Substitutions in a minibinder against an LC3C-like protein

The target is microtubule-associated proteins 1A/1B light chain 3C-like, from Atherinomorphae.

Target sequence: MAPFEKSMEMTPFKQRKCLATRKDEVCNIRSKFPNKLPVIVERYIREKTLPLLDKTKFLVPSELTLGQFLCLLRNKIALDQTQTLFLLVAERSMSCMSSSMGEIYSRFRDADGFLYITYASQEVFGAPRPAGRPPR

Starting binder sequence: SEEEKDEIYEEILRVADKIADIAEEKGIMTEKQANAFFYRIYILANGDKELLEILKEILEKLEQ

A model of the two together, with the target as the first chain:
């Protein structure tokens, strides 16, 4: 059961739920919480050291900055100050820590209406980015 | 279940908003304190039924 459970727990949100369901969930969230952004946060599939979050779906205030959201995630994972947490937006999108989550949502939300964010302990190797490092 | 955790998470945020609003209205908290309280709950929020039950008890006492 443990290997099967690990596989099911690591199954990406898009693979666990069909498009129609995901759109319905966004519509429901936007109705109940018009001032919050529906965000899916998942651990990078190849991550070895960071724990899984105990939830995937987050309601994020639009005025929160990416940097503030990073701090929130660090607290939820209980990382100490020496552990590094990287956020990936839209696979390989640039991340600017001073950008608001509302700005990021409008630019990078998925067609289903969710914003997808992946977290990892290291910059992802082999990613198709021209610079190969995060923006300053 | 995942759906149950999501419902609990949403309810935690809703109840925390109500607590903050009522506490501010009654003068128990300043605006700054109410915002800090909500943000603290926002950080802690997940599918935890125990947290939700605690918040519901606080809200019930505030509404009396």
């Amino acid at each position: 059961m443990a290997p099967f459970e690990k596989s099911m727990e690591m199954t990406p949100f898009k693979q666990r739920k069909c498009l129609a369901t995901r759109k319905d969930e966004v519509c429901n969230i936007r109705s109940k919480f018009p001032n919050k952004l529906p965000v899916i946060v998942e651990r990078y599939i190849r991550e070895k050291t960071l724990p899984l979050l105990d939830k995937t779906k987050f309601l994020v205030p639009s005025e929160l900055t990416l940097g503030q959201f990073l701090c929130l995630l660090r607290n939820k994972i209980a990382l100490d100050q020496t552990q590094t947490l990287f956020l990936l937006v839209a696979e390989r999108s640039m991340s600017c820590m001073s950008s608001s989550m509302g700005e990021i949502y409008s630019r990078f939300r998925d067609a289903d209406g969710f914003l997808y964010i992946t977290y990892a302990s290291q910059e992802v190797f082999g990613a198709p980015r021209p610079a190969g490092r995060p923006p300053r | 279940s995942e759906e149950e955790k999501d419902e609990i998470y949403e309810e935690i945020l809703r109840v925390a908003d109500k607590i903050a609003d009522i506490a501010e209205e009654k003068g128990i908290m300043t605006e700054k304190q109410a915002n800090a309280f909500f943000y603290r709950i926002y950080i802690l929020a997940n599918g935890d039924k125990e947290l939700l039950e605690i918040l519901k008890e606080i809200l019930e006492k505030l509404e009396q």

All structures and binding outcomes here are computed predictions, not measurements.

Introduced into the starting design, which serves as the first reference, p.Tyr9His produces a predicted loss in binding. Tyr9, in the binder's first helix, lies against target Lys55, Phe58 and Leu59 and hydrogen-bonds to the Leu59 backbone. The mutant cannot be placed reliably on the target, so its contacts are unknown. Histidine may be too short to reproduce both the packing and the bond to this strand.

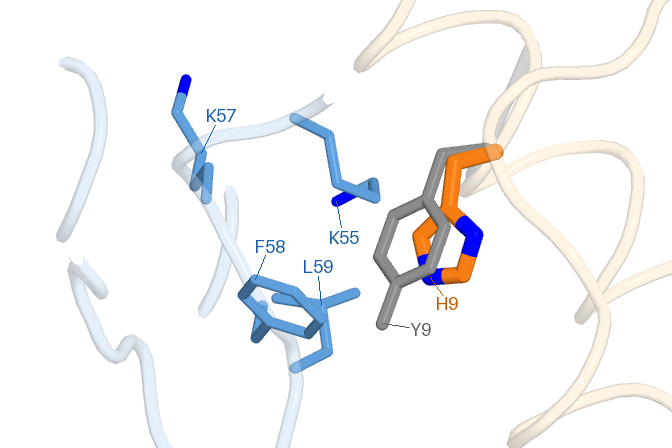
The p.Tyr9His mutant is laid onto the reference pose near target Lys55, Lys57, Phe58 and Leu59, with the old side chain gray, the new one orange and target residues blue. These views use one predicted model apiece and draw its polar contacts as dashes; the description keeps to bonds found in a majority of the models.

Of the reference and the p.Asn46Ile mutant, the better predicted binder is the reference. Asn46, in the loop after the binder's second helix, hydrogen-bonds to target Asp54. Isoleucine has no polar group to offer that carboxylate, which may be why the mutant finds no dependable binding position.

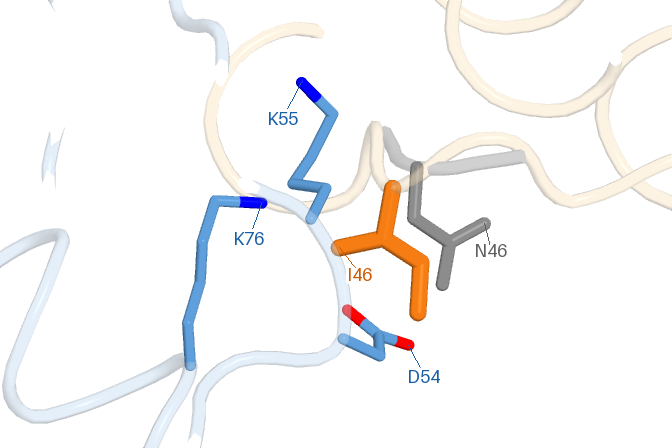
The p.Asn46Ile site is shown with target Asp54, Lys55 and Lys76.

If p.Tyr9Trp/p.Asn46Val is applied to the binder, binding is expected to go down. Tryptophan brings a larger ring but no hydroxyl to the site by target Leu59, and valine cannot keep the side-chain bond to target Asp54. The modelled complex is uncertain, and either substitution could be responsible.

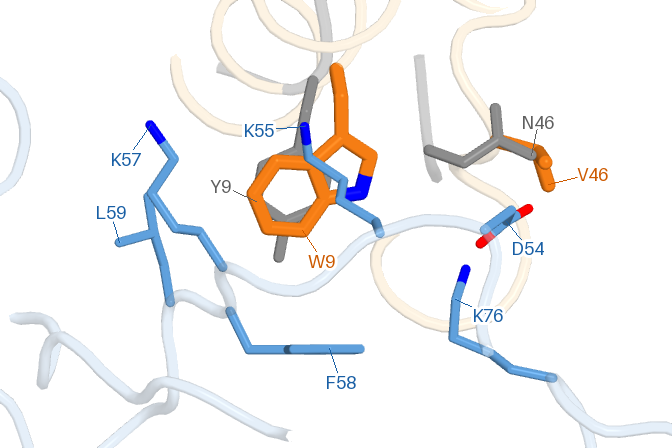
The p.Tyr9Trp/p.Asn46Val sites are shown with target Asp54, Lys55, Phe58 and Leu59.

The substitutions p.Asp6Tyr/p.Tyr9Phe/p.Glu10Ser yield a binder predicted to grip the target less firmly than the reference does. In the reference's first helix, Asp6 forms a salt bridge with target Lys57, while Glu10 pairs with target Lys32 and rests against Phe33. The mutant gives up both acids and the Tyr9 hydroxyl, and its placement is unresolved. The separate costs cannot be told apart.

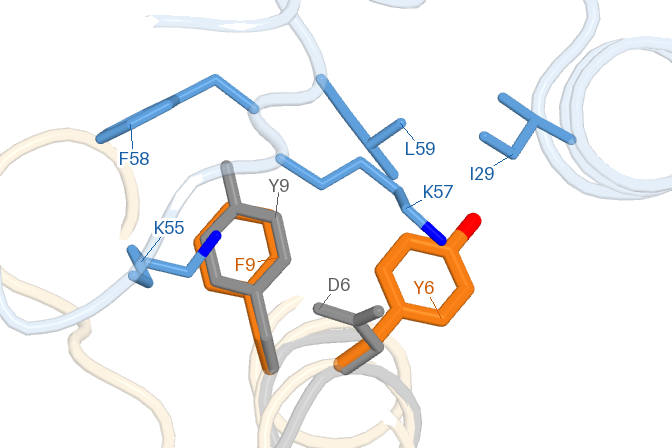
The p.Tyr9Phe and p.Asp6Tyr sites are laid onto the reference pose near target Ile29, Lys57, Phe58 and Leu59.

With p.Lys5Glu/p.Glu25Lys/p.Asn35Lys, the binder's predicted hold on the target is much tighter. Binder Lys5, in the first helix, hydrogen-bonds to the backbone of target Asp54, whereas Glu5 has no lasting partner. Binder positions 25 and 35, in the first and second helices, make no consistent target contact before or after. The contacts do not explain the gain, and no single substitution can be credited. This mutant becomes the reference.

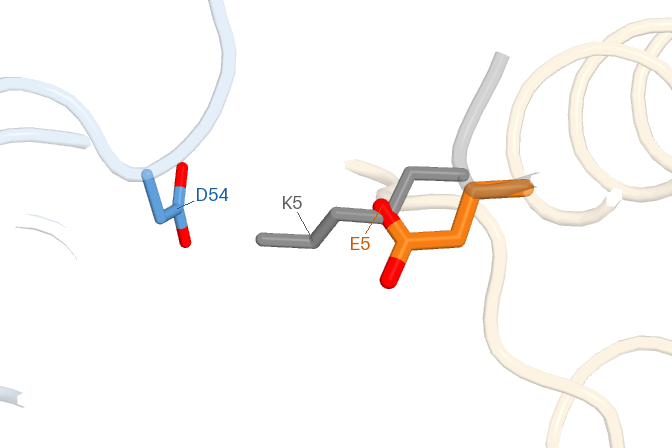
The p.Lys5Glu site is shown with target Asp54.

My read on p.Tyr9Gln/p.Glu10Asp/p.Asn46Pro is a large loss in predicted affinity. In the current reference, Tyr9 hydrogen-bonds to target Lys55 as well as the Leu59 backbone, and Asn46 bonds to both Asp54 and Lys76. Glutamine removes the ring, aspartate shortens the reach toward target Lys32, and proline removes the loop's side-chain amide while constraining its backbone. Any of these could matter, and no trustworthy complex emerges. The reference stays.

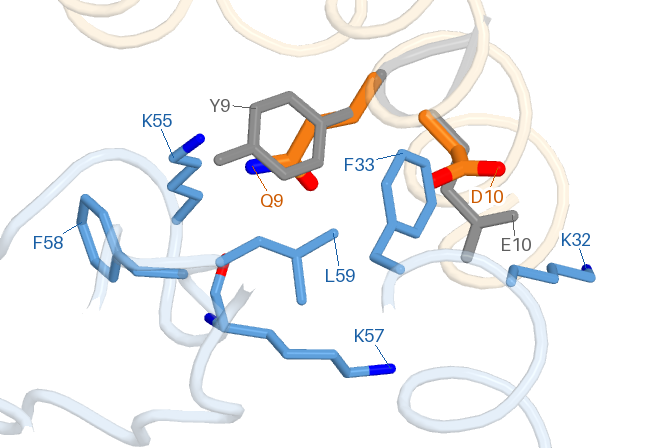
The p.Tyr9Gln and p.Glu10Asp sites are laid onto the reference pose near target Lys32, Phe33, Lys55 and Leu59.

Introduced into the reference, p.Tyr39Asn/p.Ile43Gln produces a large predicted loss in binding. Both positions are in the binder's second helix. Tyr39 lies against target Pro61, Glu63 and Leu64 and hydrogen-bonds to Glu63, while Ile43 nestles among Phe58, Phe69 and Leu72. In the mutant, Asn39 keeps no regular contact and Gln43 only grazes target Lys76. Polar amides seem poorly suited to this largely hydrophobic surface, although neither substitution is tested alone.

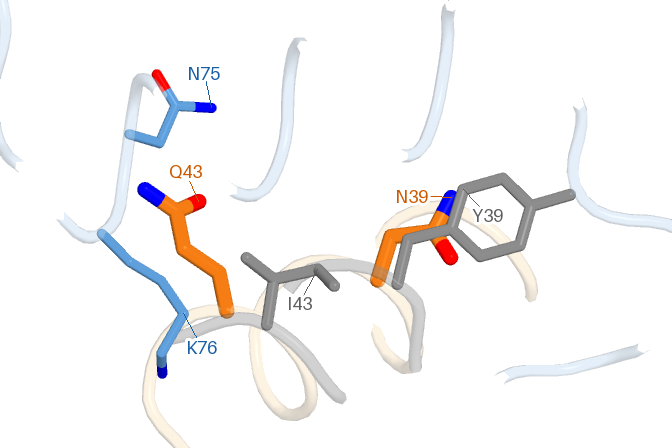
The p.Tyr39Asn/p.Ile43Gln sites are shown near target Asn75 and Lys76, with the reference binder laid onto the mutant's pose.

Between the reference and p.Leu13Tyr, the better predicted binder is the reference, by a wide margin. Leu13, in the first helix, fits against target Phe33 and Leu59. With tyrosine there, the binder has no well-defined position on the target. The space probably suits a compact aliphatic side chain better than a long, rigid ring with a polar tip.

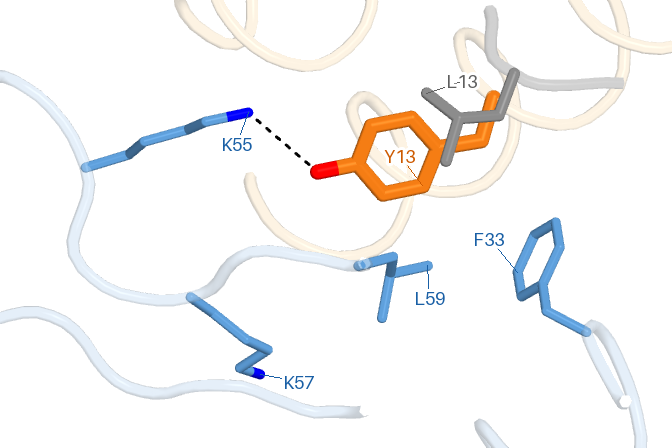
The p.Leu13Tyr site is shown with target Phe33, Lys55, Lys57 and Leu59.

If p.Ala45Val is applied, predicted binding stays about flat. This binder loop residue hydrogen-bonds to target Lys55 through its backbone, and valine does the same. The larger side chain adds no contact, which fits the indifference. Ala45 is retained.

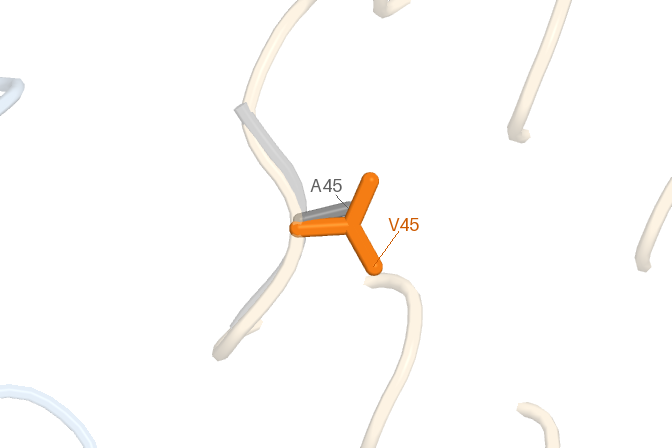
The p.Ala45Val site is shown, with no target residue close enough to be drawn.

The substitution p.Leu44Val yields a binder predicted to grip about as firmly as the reference. Leu44, at the end of the second helix, leans on target Lys76 and bonds to it through the backbone. Valine only brushes that lysine, so these contacts appear to contribute little. Leu44 stays.

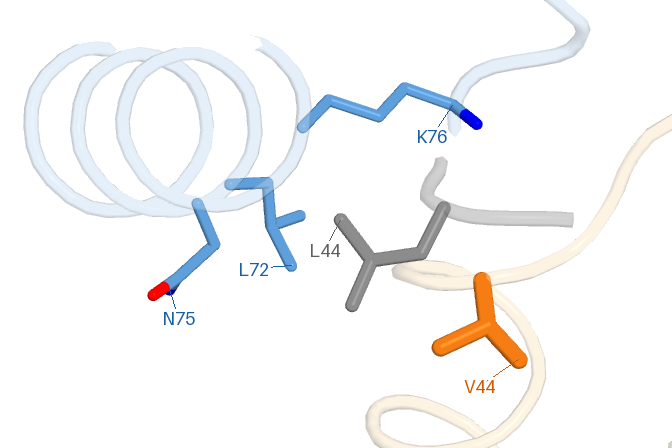
The p.Leu44Val site is shown with target Leu72, Asn75 and Lys76.

The change p.Glu10Tyr/p.Glu24Leu makes the predicted hold tighter. Binder Glu10 pairs with target Lys32 and touches Phe33. Tyr10 gives up the salt bridge and instead spreads over target Ile29, Phe33 and Leu59. Binder Asp6 also gains packing against target Lys57, and Ile43 against Asn75. Position 24, farther along the first helix, has no stable target contact in either form. Covering the hydrophobic patch with a ring is a plausible source of the gain, but a contribution from Leu24 cannot be excluded. Both substitutions enter the reference.

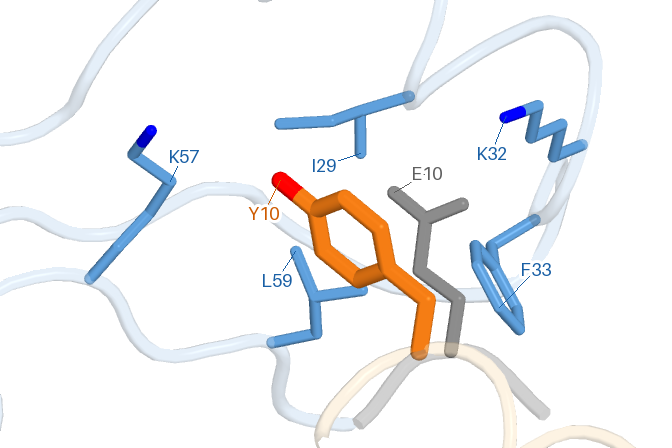
The p.Glu10Tyr site is shown with target Ile29, Lys32, Phe33 and Leu59.

For p.Lys32Glu, my read is probably no real difference in predicted affinity. This is the binder's own Lys32, in its second helix, and neither it nor the glutamate engages the target consistently. The charge reversal seems to go unnoticed and is not kept.

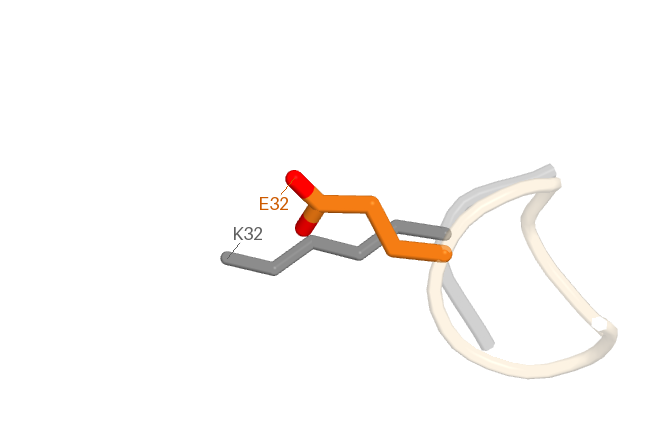
The binder's p.Lys32Glu site is shown, with no target residue near enough to be drawn.

Introduced into the reference, p.Leu51Ala produces a predicted gain in binding. Position 51, in the binder's third helix, has no regular target contact as either residue, yet the binder shifts on the target. Binder Glu2 gains salt bridges to target Lys17 and Lys57, and Glu7 gains one to target Lys32. In exchange, Tyr9 loses its packing on target Phe58, Asp17 its salt bridge to target Lys36, and Tyr39 its bond to the target Gln68 backbone. The effect is presumably indirect, perhaps through altered packing between the binder's helices. The mutant is the new reference.

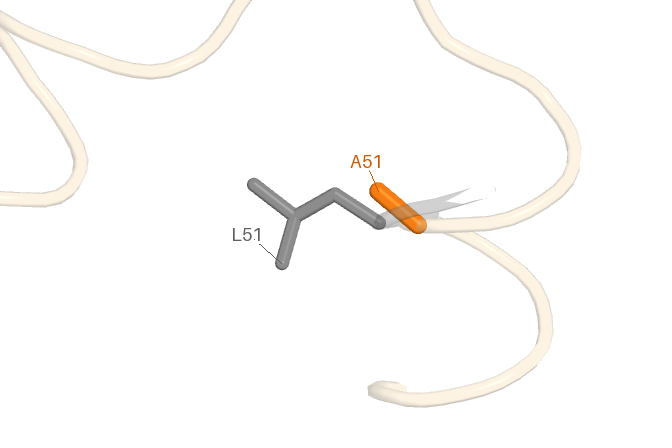
The p.Leu51Ala site is shown, with no target residue close enough to be drawn.

Of the reference and the p.Asp21Lys mutant, neither is predicted to be clearly the better binder. This first-helix position has no persistent target partner with either charge, in keeping with the flat result. Asp21 is retained.

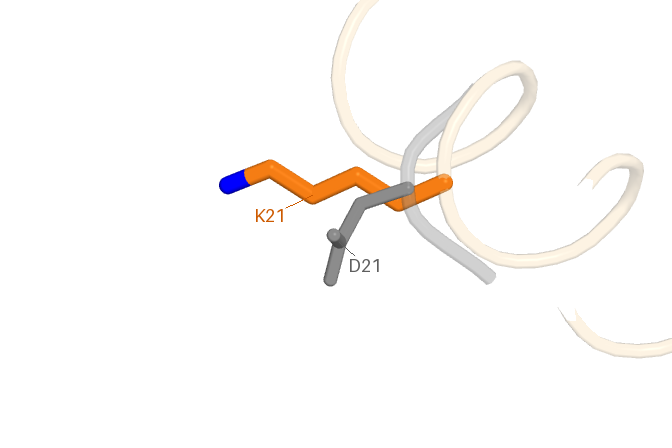
The p.Asp21Lys site is shown, with no target residue near enough to be drawn.

If p.Phe38Leu is applied, binding is expected to go up. Neither side chain at this second-helix position makes lasting contact with the target, but binder Tyr9 recovers its packing on target Phe58. A smaller residue may let the helices settle more favorably, though the contacts do not establish this. The substitution is carried forward.

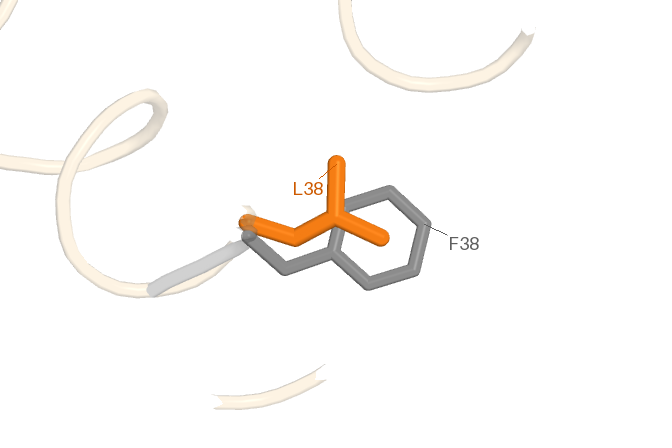
The p.Phe38Leu site is shown, with no target residue close enough to be drawn.

The substitution p.Asn46His yields a binder modelled to grip about as firmly as the reference. Histidine keeps the hydrogen bond to target Asp54, drops the one to Lys76, and lies against Asp54 and Lys55. Binder Glu3 gains a salt bridge to target Lys17, and Tyr42 a backbone bond to Lys55, with no net benefit. Unlike the isoleucine, valine and proline tried here, histidine can still bond to Asp54 through its side chain, which may explain why it is tolerated. Asn46 stays.

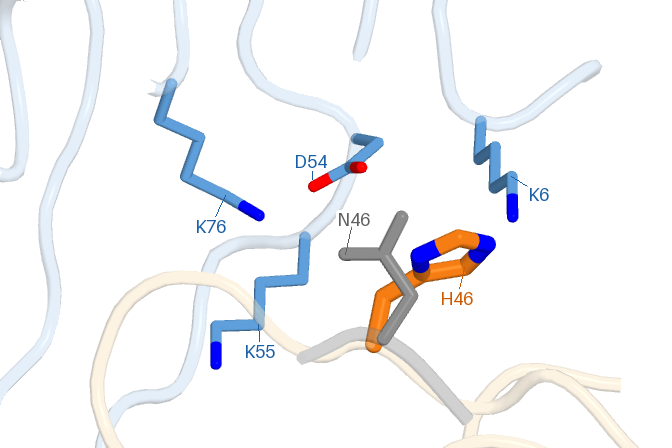
The p.Asn46His site is shown with target Asp54, Lys55 and Lys76.

The best design overall carries p.Lys5Glu/p.Glu10Tyr/p.Glu24Leu/p.Glu25Lys/p.Asn35Lys/p.Phe38Leu/p.Leu51Ala. It is predicted to bind far better than the starting design, and its interface is modelled with confidence.

Final binder sequence: SEEEEDEIYYEILRVADKIADIALKKGIMTEKQAKAFLYRIYILANGDKEALEILKEILEKLEQ

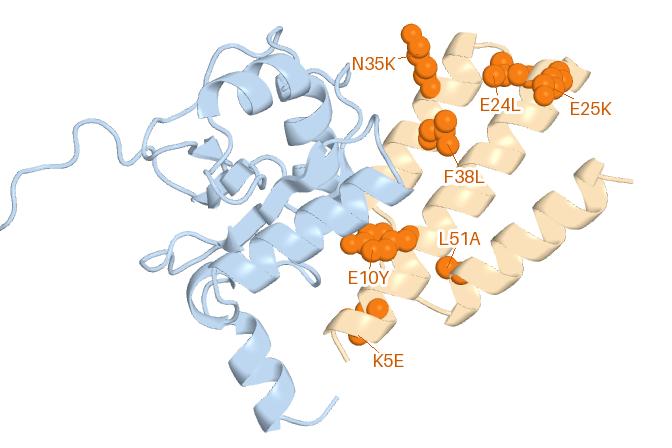
The whole final complex is shown with the target pale blue, the binder pale orange and side chains that differ from the start as orange spheres.

The predictions favor a binder that covers the hydrophobic surfaces flanking the target's Lys57 to Val60 strand. On one side, Leu13 and Tyr10 cover target Phe33 and Leu59, with an aliphatic residue preferred at 13 and a ring well accommodated at 10. On the other, Ile43 meets target Phe58, Leu64, Phe69 and Leu72, while Tyr39 and Tyr42 lie over Pro61. Tyrosine is favored at binder position 9, where it combines packing with hydrogen bonds to target Lys55 and the Leu59 backbone, and every mutant replacing it fares worse.

Around this core, the models favor a hydrogen-bonding side chain at binder position 46, facing target Asp54. Binder acids at 2, 6 and 7 pair with target Arg16, Lys17, Lys57 and Lys32, though none is tested alone. Like charges remain close together at binder Asp6 and target Glu25, and at binder Arg14 and target Lys32.

The predictions argue against a bulky ring at 13, a nonpolar side chain at 46, and polar amides at 39 and 43 together. They are indifferent to valine at 44 or 45 and to charge reversal at binder 21 or 32. They also favor smaller side chains at 38 and 51, so positions without direct target contact deserve attention too.